Fitting a minibinder to a WYL domain-containing protein

This site posed two chemical problems side by side. One stretch of it offered a tryptophan, a phenylalanine, a tyrosine and a histidine, broad rings that a partner can shield from water. Nearby lay aspartates, whose charged groups give up water reluctantly unless they get a hydrogen bond or an opposite charge in return. The site belonged to a WYL domain-containing protein from Clostridium ljungdahlii, and facing it was a minibinder of 88 residues.

The target sequence was: MESKLGLCTLVIEGKSEALNDLCAHWFLGYHLIERTECRANFLMDEDSIHTYVPHILLQYGKSIKVLEPNSFKDAMAAILRDLMAHYLH

The binder began as: QSALQARLAKLPELARESPEAVEAAVRQILREQGFDNVAGFDADDEEEFEEVEEEILESEAANNPELIGFLFFLRSFIRRRRRRRRRQ

The predicted pose of the binder on its target:
Amino acid sequence: MESKLGLCTLVIEGKSEALNDLCAHWFLGYHLIERTECRANFLMDEDSIHTYVPHILLQYGKSIKVLEPNSFKDAMAAILRDLMAHYLH
Amino acid sequence: QSALQARLAKLPELARESPEAVEAAVRQILREQGFDNVAGFDADDEEEFEEVEEEILESEAANNPELIGFLFFLRSFIRRRRRRRRRQ
């Protein structure tokens, strides 16, 4: 079953240097639709956001923050919580 | 892999300049990653993308995030290429 409405906007807020790196990233840069001083918006399939994008974003730590979509914001928080639990026990 | 990362990094530039160059780069990536049976990729044939997707996802290559990103790039490239051709 194919979804015809699977595109969504990934909104990332962050420090300018971190956003410059993200916008230059081969995958994210290809999907870039808008960049402002402290935000970058990317348009891509929702499954690519959940499946691949975390591998790109985790290295930036607090230099960035996912603002939208809320489901991905929650997914990033869950990944970080799992990593924290891994190291604390 | 360093070679895979270097080829992936060029894909957006190639996509803006020459769709044919992207197809050649995609074929080279597939050959170098051991997918010779689907290295005859043609972006105009939707069935061929599905064959590439299946081959990668059914192999240990599915554990490589950069090959997963490659698949998502390829899907986006095919969709944008079809939109451009319909504007003519």

All the structures and outcomes here were computed, with each design judged at its predicted interface, and none was measured.

At the start, two binder helices met the target. From helix 1, Leu8 and Pro12 rested on the target's Trp26, with Pro12 also reaching its Tyr30. From helix 4, Phe73 lay against target Trp26, Phe27 and Tyr30, Phe72 spanned target Phe27 and the helix around Ser48, and Pro65 met target His55. Farther along, the binder's Arg75 and Arg79 faced the aspartates, while its Ser76 and Arg80 made hydrogen bonds. In each round, a script made changes to the best design so far, which I'll call the current lead.

1. The opening entry was Phe72Gln, and relative to the current lead, predicted binding stayed about the same. The helix 4 phenylalanine had touched target Phe27, Asp47, Ser48, Thr51 and Tyr52. Glutamine kept only Phe27 and Ser48, but added a hydrogen bond to that serine. Around it, binder Ile68 gained contact with target Thr51, and binder Arg75 lost its salt bridges while Arg79 picked one up with target Asp47. The new contacts may have offset the lost ones. The change was not kept.

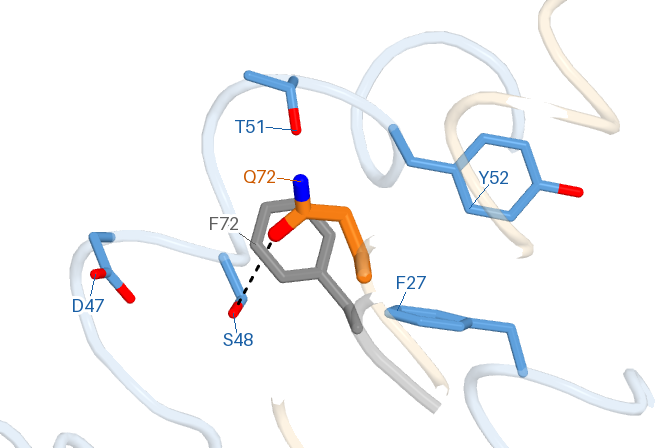
Phe72Gln is shown with the old side chain in gray, the new one in orange, and target Phe27, Asp47, Ser48, Thr51 and Tyr52 in blue. Dashes in these pictures mark polar contacts in a single prediction; the text follows the consensus of the predictions, so the two can differ.

2. The variant with Pro65Val and Arg79Asn, both in helix 4, came out roughly level in predicted affinity. Valine kept proline's contact with target His55 and added Tyr52. Asparagine, shorter than arginine and uncharged, gave up the salt bridge to target Asp45 and hardly reached it. Either both changes were mild or they cancelled, and the starting design remained the current lead.

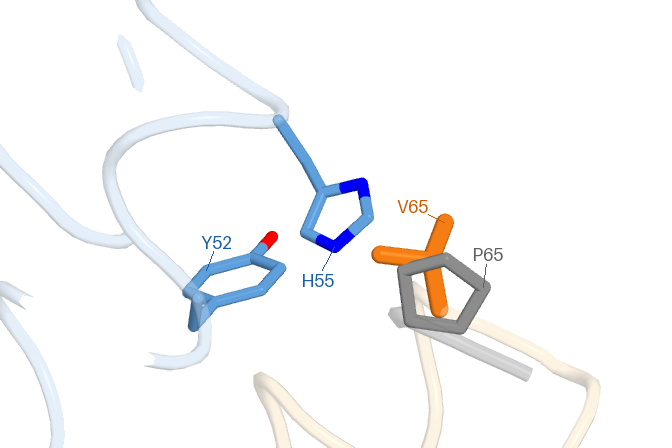
Pro65Val is shown beside target Tyr52 and His55.

3. The script tried Pro65Thr with Gly69Phe, and binding to the target dropped steeply, according to the model. Proline had rested on target His55, and the glycine, a turn along helix 4, had just grazed target Trp26, Phe27 and Tyr52. The variant could not be placed reliably, so I have no new contacts to describe. A glycine can let a helix sit close to its partner, and a phenyl ring there may have been too much bulk, though the threonine could also have contributed. The pair was discarded.

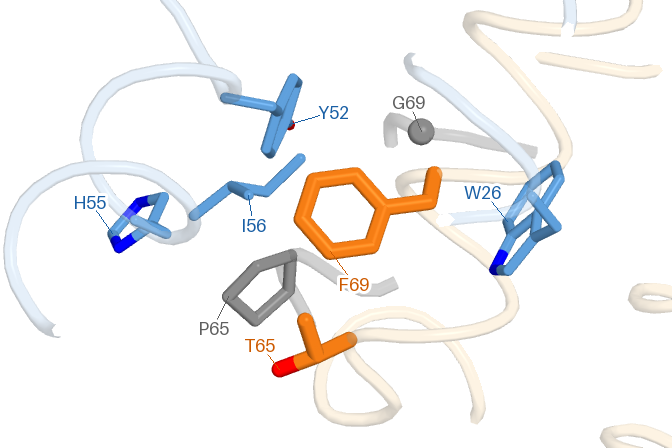
Gly69Phe and Pro65Thr appear with target Trp26, Tyr52, His55 and Ile56.

4. Ala9Met left the design about as good a binder as before, by prediction. The helix 1 alanine had only brushed target Trp26, and methionine did no more. Its extra hydrophobic length apparently found nothing useful to cover, and alanine stayed.

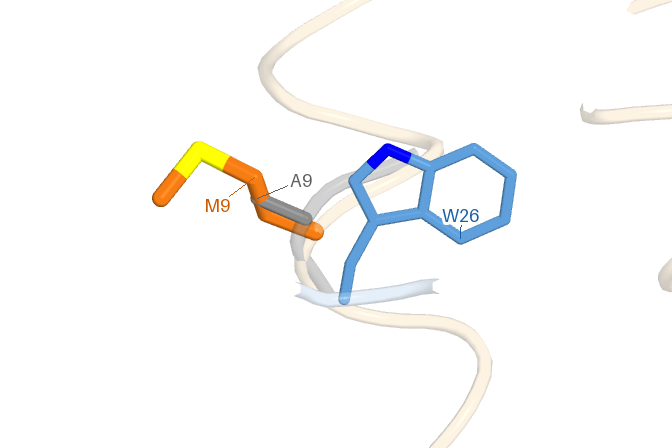
Ala9Met is shown near target Trp26.

5. Against the current lead, Pro12Lys was predicted to make a far poorer binder. Proline's compact ring had sat against target Trp26 and Tyr30, and with lysine no dependable complex emerged. A long, flexible, charged side chain was plausibly a bad substitute for that small nonpolar surface on helix 1. Proline was retained.

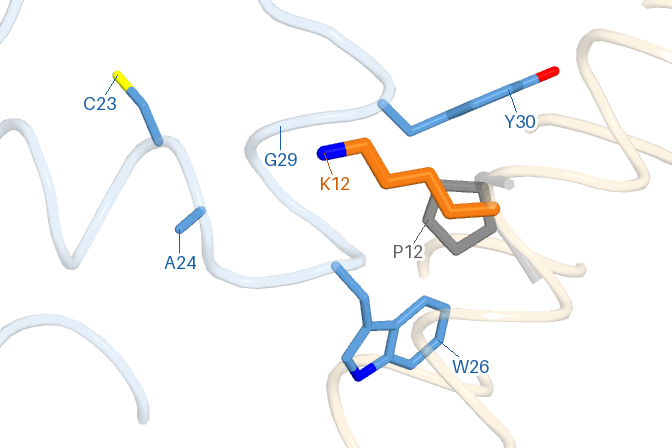
Pro12Lys is shown among target Cys23, Ala24, Trp26, Gly29 and Tyr30.

6. The next entry combined Leu11His and Arg80Lys, and modelled binding deteriorated sharply. The helix 1 leucine had lain at the edge of target Trp26. The helix 4 arginine had leaned on target Tyr30 and hydrogen-bonded to its backbone. The variant's position on the target was uncertain, and it was dropped. Lysine preserves charge but lacks arginine's reach and flat guanidinium group, while histidine brings polarity to a greasy position, so either could have been responsible.

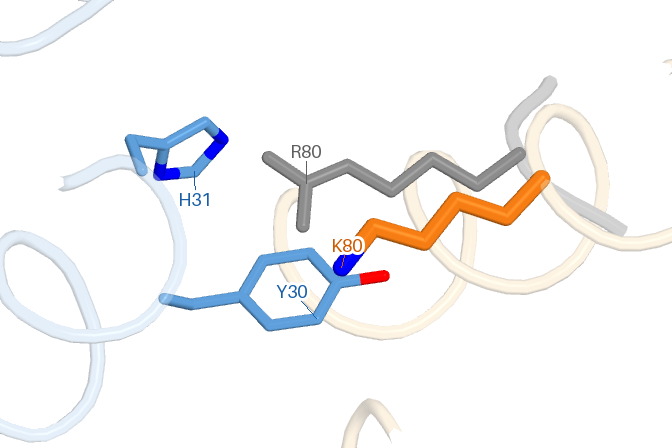
Arg80Lys is shown with target Tyr30 and His31, with the variant laid onto the earlier design's pose.

7. The variant carrying Ser76Gln and Arg80Tyr showed a large loss of predicted affinity and gave no trustworthy arrangement of the two chains. Both original helix 4 residues had made hydrogen bonds, serine to target His31 and arginine to the backbone of target Tyr30. Glutamine and tyrosine can form such bonds too, but they hold their polar groups at different distances and angles, which may have spoiled the fit. Neither was kept.

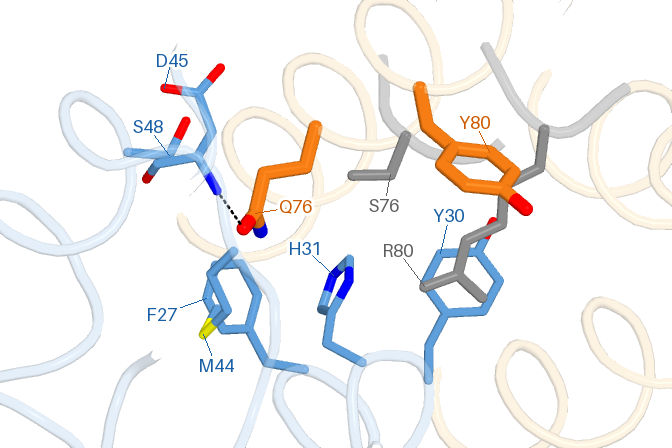
Ser76Gln and Arg80Tyr appear with target Phe27, Tyr30, His31, Met44, Asp45 and Ser48.

8. Leu8Trp was tried alone, and binding fell a long way in the model. The helix 1 leucine had nestled against target Trp26. You might imagine two tryptophans stacking, but the prediction gave no convincing placement for the binder. The likeliest reading is that the indole was too large for the space leucine had filled, and the current lead kept its leucine.

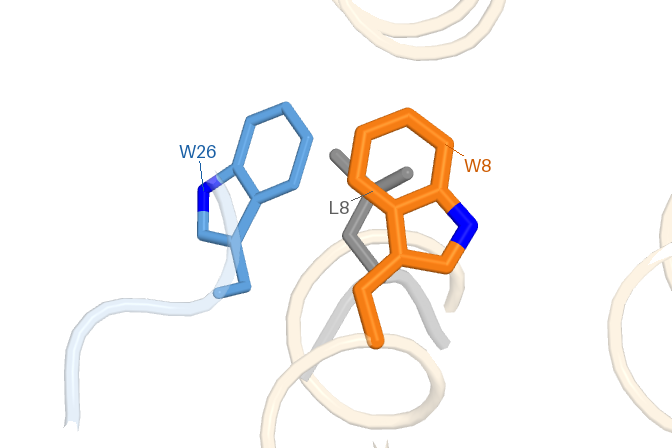
Leu8Trp is shown next to target Trp26.

9. Phe73Tyr left the design a stronger binder, as predicted, and it became the current lead. This helix 4 ring met target Trp26, Phe27 and Tyr30 both before and after, while the neighboring binder Phe72 lost touch with target Tyr52. Tyrosine preserved the aromatic face and added a hydroxyl, but no new hydrogen bond to the target appeared. The contacts did not explain the gain.

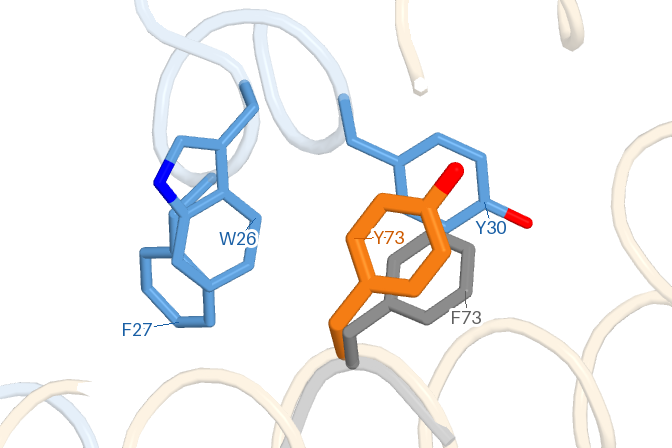
Phe73Tyr is shown with target Trp26, Phe27 and Tyr30.

10. Against that new lead, Phe70Leu with Tyr73Gln was predicted to give a much poorer binder. Yet the helix 4 contacts looked attractive. Leucine settled onto target Trp26, which phenylalanine had only skimmed. Glutamine kept tyrosine's neighbors and hydrogen-bonded to target His31 and the backbone of target Phe27. Other contacts came and went, with binder Arg75, for instance, losing its salt bridge to target Asp45 and gaining a hydrogen bond to target Ser48. Perhaps the new bonds could not repay the cost of burying an amide and removing aromatic surface, though the two changes were not separated. Both were rejected.

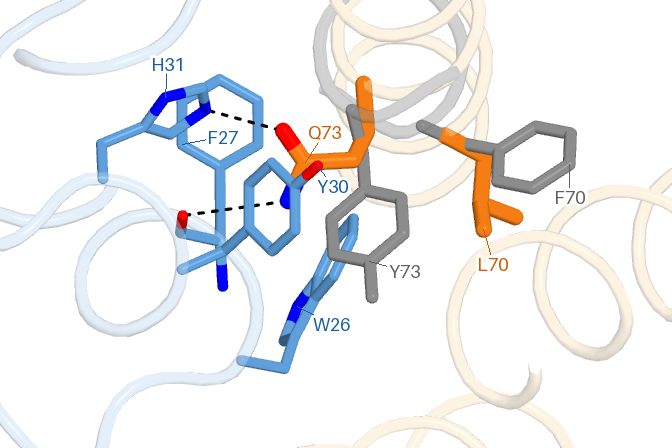
Tyr73Gln and Phe70Leu appear with target Trp26, Phe27, Tyr30 and His31.

11. For the entry pairing Ser76Asp with Arg79Ser, computed binding deteriorated greatly relative to the current lead. Aspartate stayed against target Tyr30 and His31, but its hydrogen bond went to the tyrosine instead of the histidine. Serine at 79 lost the salt bridge to target Asp45, and binder Arg75 lost its own to target Asp47. Adding a negative charge while removing a positive one probably suited this acidic neighborhood badly, and the pair was set aside.

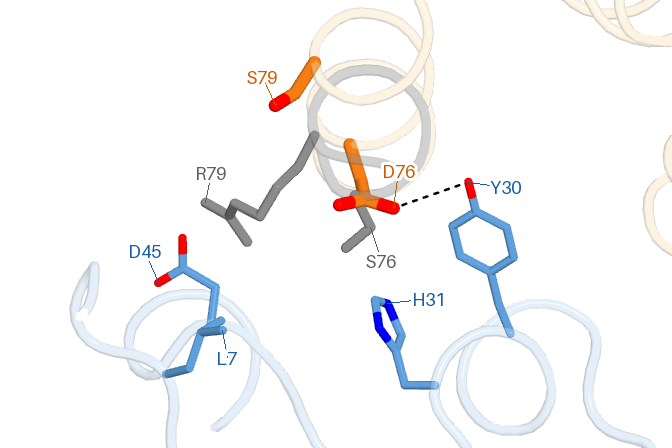
Ser76Asp and Arg79Ser are shown with target Leu7, Tyr30, His31 and Asp45.

12. The variant with Leu8Trp and Tyr73Leu suffered a heavy loss in predicted affinity and was not kept. Both original residues had touched target Trp26, with the tyrosine also covering target Phe27 and Tyr30, and no reliable complex was found without them. Since Leu8Trp had already been damaging alone, this round said little about leucine at 73.

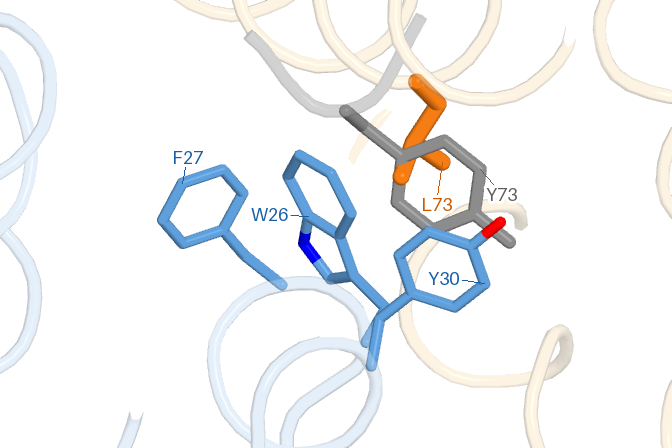
Tyr73Leu is shown with target Trp26, Phe27 and Tyr30, with the variant superimposed on the earlier design's pose.

13. The script tried Arg79Asn with Arg80Ile, and modelled binding plunged. The arginines had supplied a salt bridge to target Asp45 and a hydrogen bond to the backbone of target Tyr30. The variant had no well-defined position and was discarded. Asparagine at 79 had been tolerated in round 2, in different company, so suspicion fell more on isoleucine, whose side chain cannot donate a hydrogen bond.

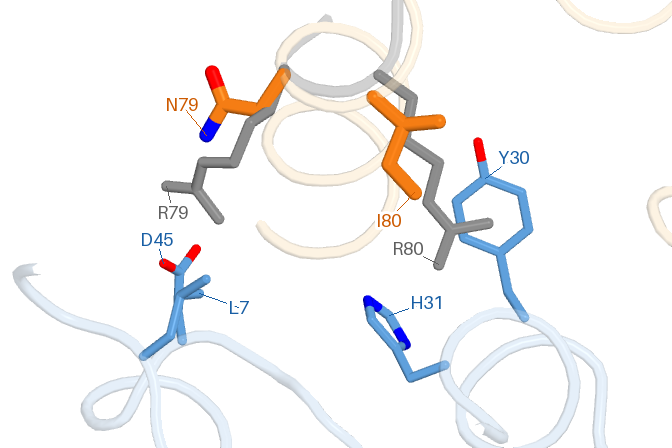
Arg80Ile and Arg79Asn are overlaid on the earlier design's pose, beside target Leu7, Tyr30, His31 and Asp45.

14. Leu11Phe left the design a far weaker binder in the prediction. Leucine had made only glancing contact with target Trp26, yet with phenylalanine the model could not settle on a complex. Both rings tried here, histidine and phenylalanine, appeared in poor variants, so leucine's shape may have mattered for seating helix 1. It stayed in place.

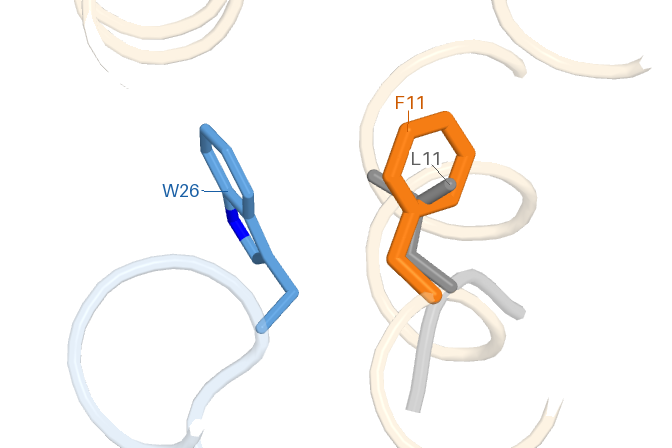
Leu11Phe is shown beside target Trp26.

15. Against the current lead, Val38Leu with Ile78Arg was predicted to make a better binder, and both changes were carried forward. Position 38 lay in a loop and position 78 in helix 4, and neither made lasting contact with the target before or after. Direct contacts therefore offered no explanation. Altered packing within the binder, or extra positive charge on the helix facing the aspartates, might have helped, but neither change could be credited alone.

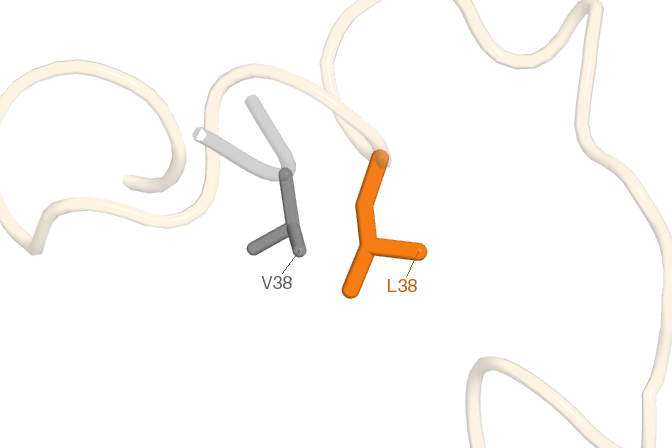
Val38Leu is shown with no target residue near enough to be drawn.

16. The next entry was Gly40Asn with Phe72Leu, and relative to the updated lead, predicted binding deteriorated. Loop position 40 had no regular contact with the target in either form. Leucine at 72 still met target Phe27 and Ser48 but no longer reached Asp47. Glutamine had been tolerated there, so losing the ring was not a sufficient explanation. Leucine may have lacked glutamine's compensating hydrogen bond, or the loop may have needed glycine's flexibility. The current lead stood.

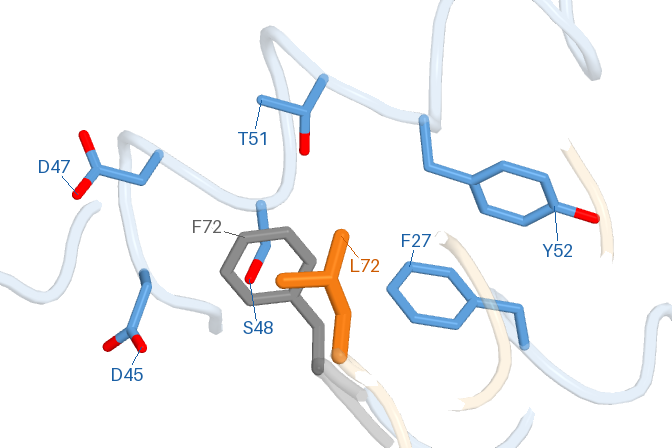
Phe72Leu appears with target Phe27, Asp45, Asp47, Ser48, Thr51 and Tyr52.

17. The variant Glu66Leu brought a large loss of predicted affinity and was rejected. Near the start of helix 4, glutamate had lightly brushed target Trp26 and Tyr52, and leucine brushed only Tyr52. So small a difference hardly accounted for the result, although a charged residue may have been better suited to the watery rim of the interface.

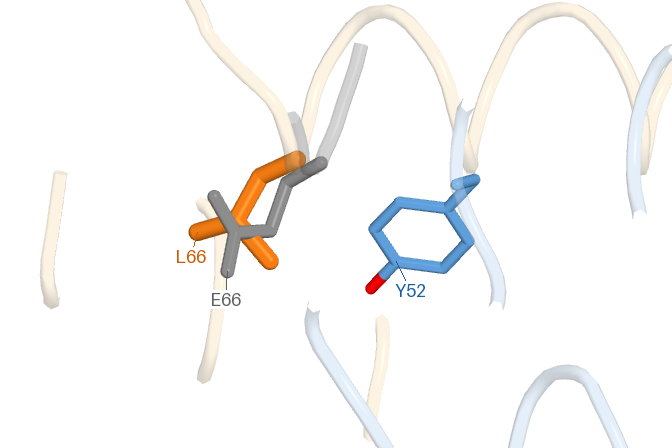
Glu66Leu is shown near target Tyr52.

The best design overall was thus the one from round 15, carrying Val38Leu, Phe73Tyr and Ile78Arg. It was predicted to bind far better than the starting design, and its interface was modelled with confidence.

Its sequence was: QSALQARLAKLPELARESPEAVEAAVRQILREQGFDNLAGFDADDEEEFEEVEEEILESEAANNPELIGFLFYLRSFRRRRRRRRRRQ

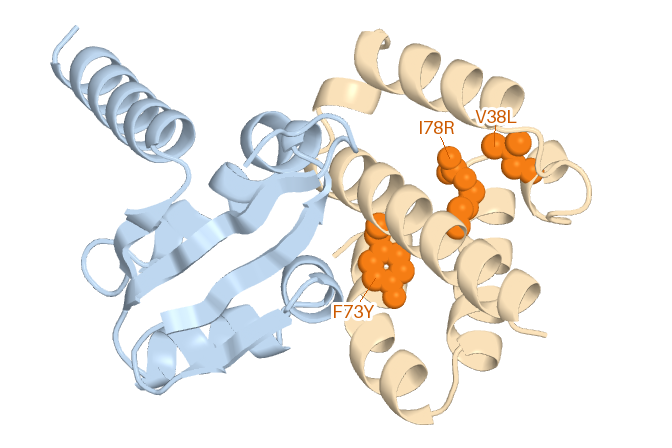
The whole final complex is shown with the target in pale blue, the binder in pale orange, and the side chains that differ from the start as orange spheres.

So what did this target want? Around its Trp26, the predictions favored modest nonpolar side chains from the binder, namely Leu8, Leu11 and Pro12, and disfavored a larger ring at 8 or 11 or a lysine at 12. At binder position 73 they favored an aromatic ring, with tyrosine the best tried, lying in the end against target Trp26 and Tyr30. Position 72, facing target Phe27 and Ser48, accepted either phenylalanine or a hydrogen-bonding glutamine. Binder Pro65 covered target Tyr52 and His55, as valine also could.

On the polar side, the favored design had a small Ser76 bonded to target His31, Arg80 bonded to the backbone of target Tyr30, and Arg75 and Arg79 paired with the target's aspartates. Arg79 appeared replaceable in one setting, whereas every variant that altered Ser76 or Arg80 fared far worse, though always alongside a second change. The predictions also argued for caution about making this face more acidic, adding bulk at binder Gly69, or putting leucine in place of binder Glu66. And they favored keeping the binder's Leu38 and Arg78 together, even though neither had a steady contact with the target.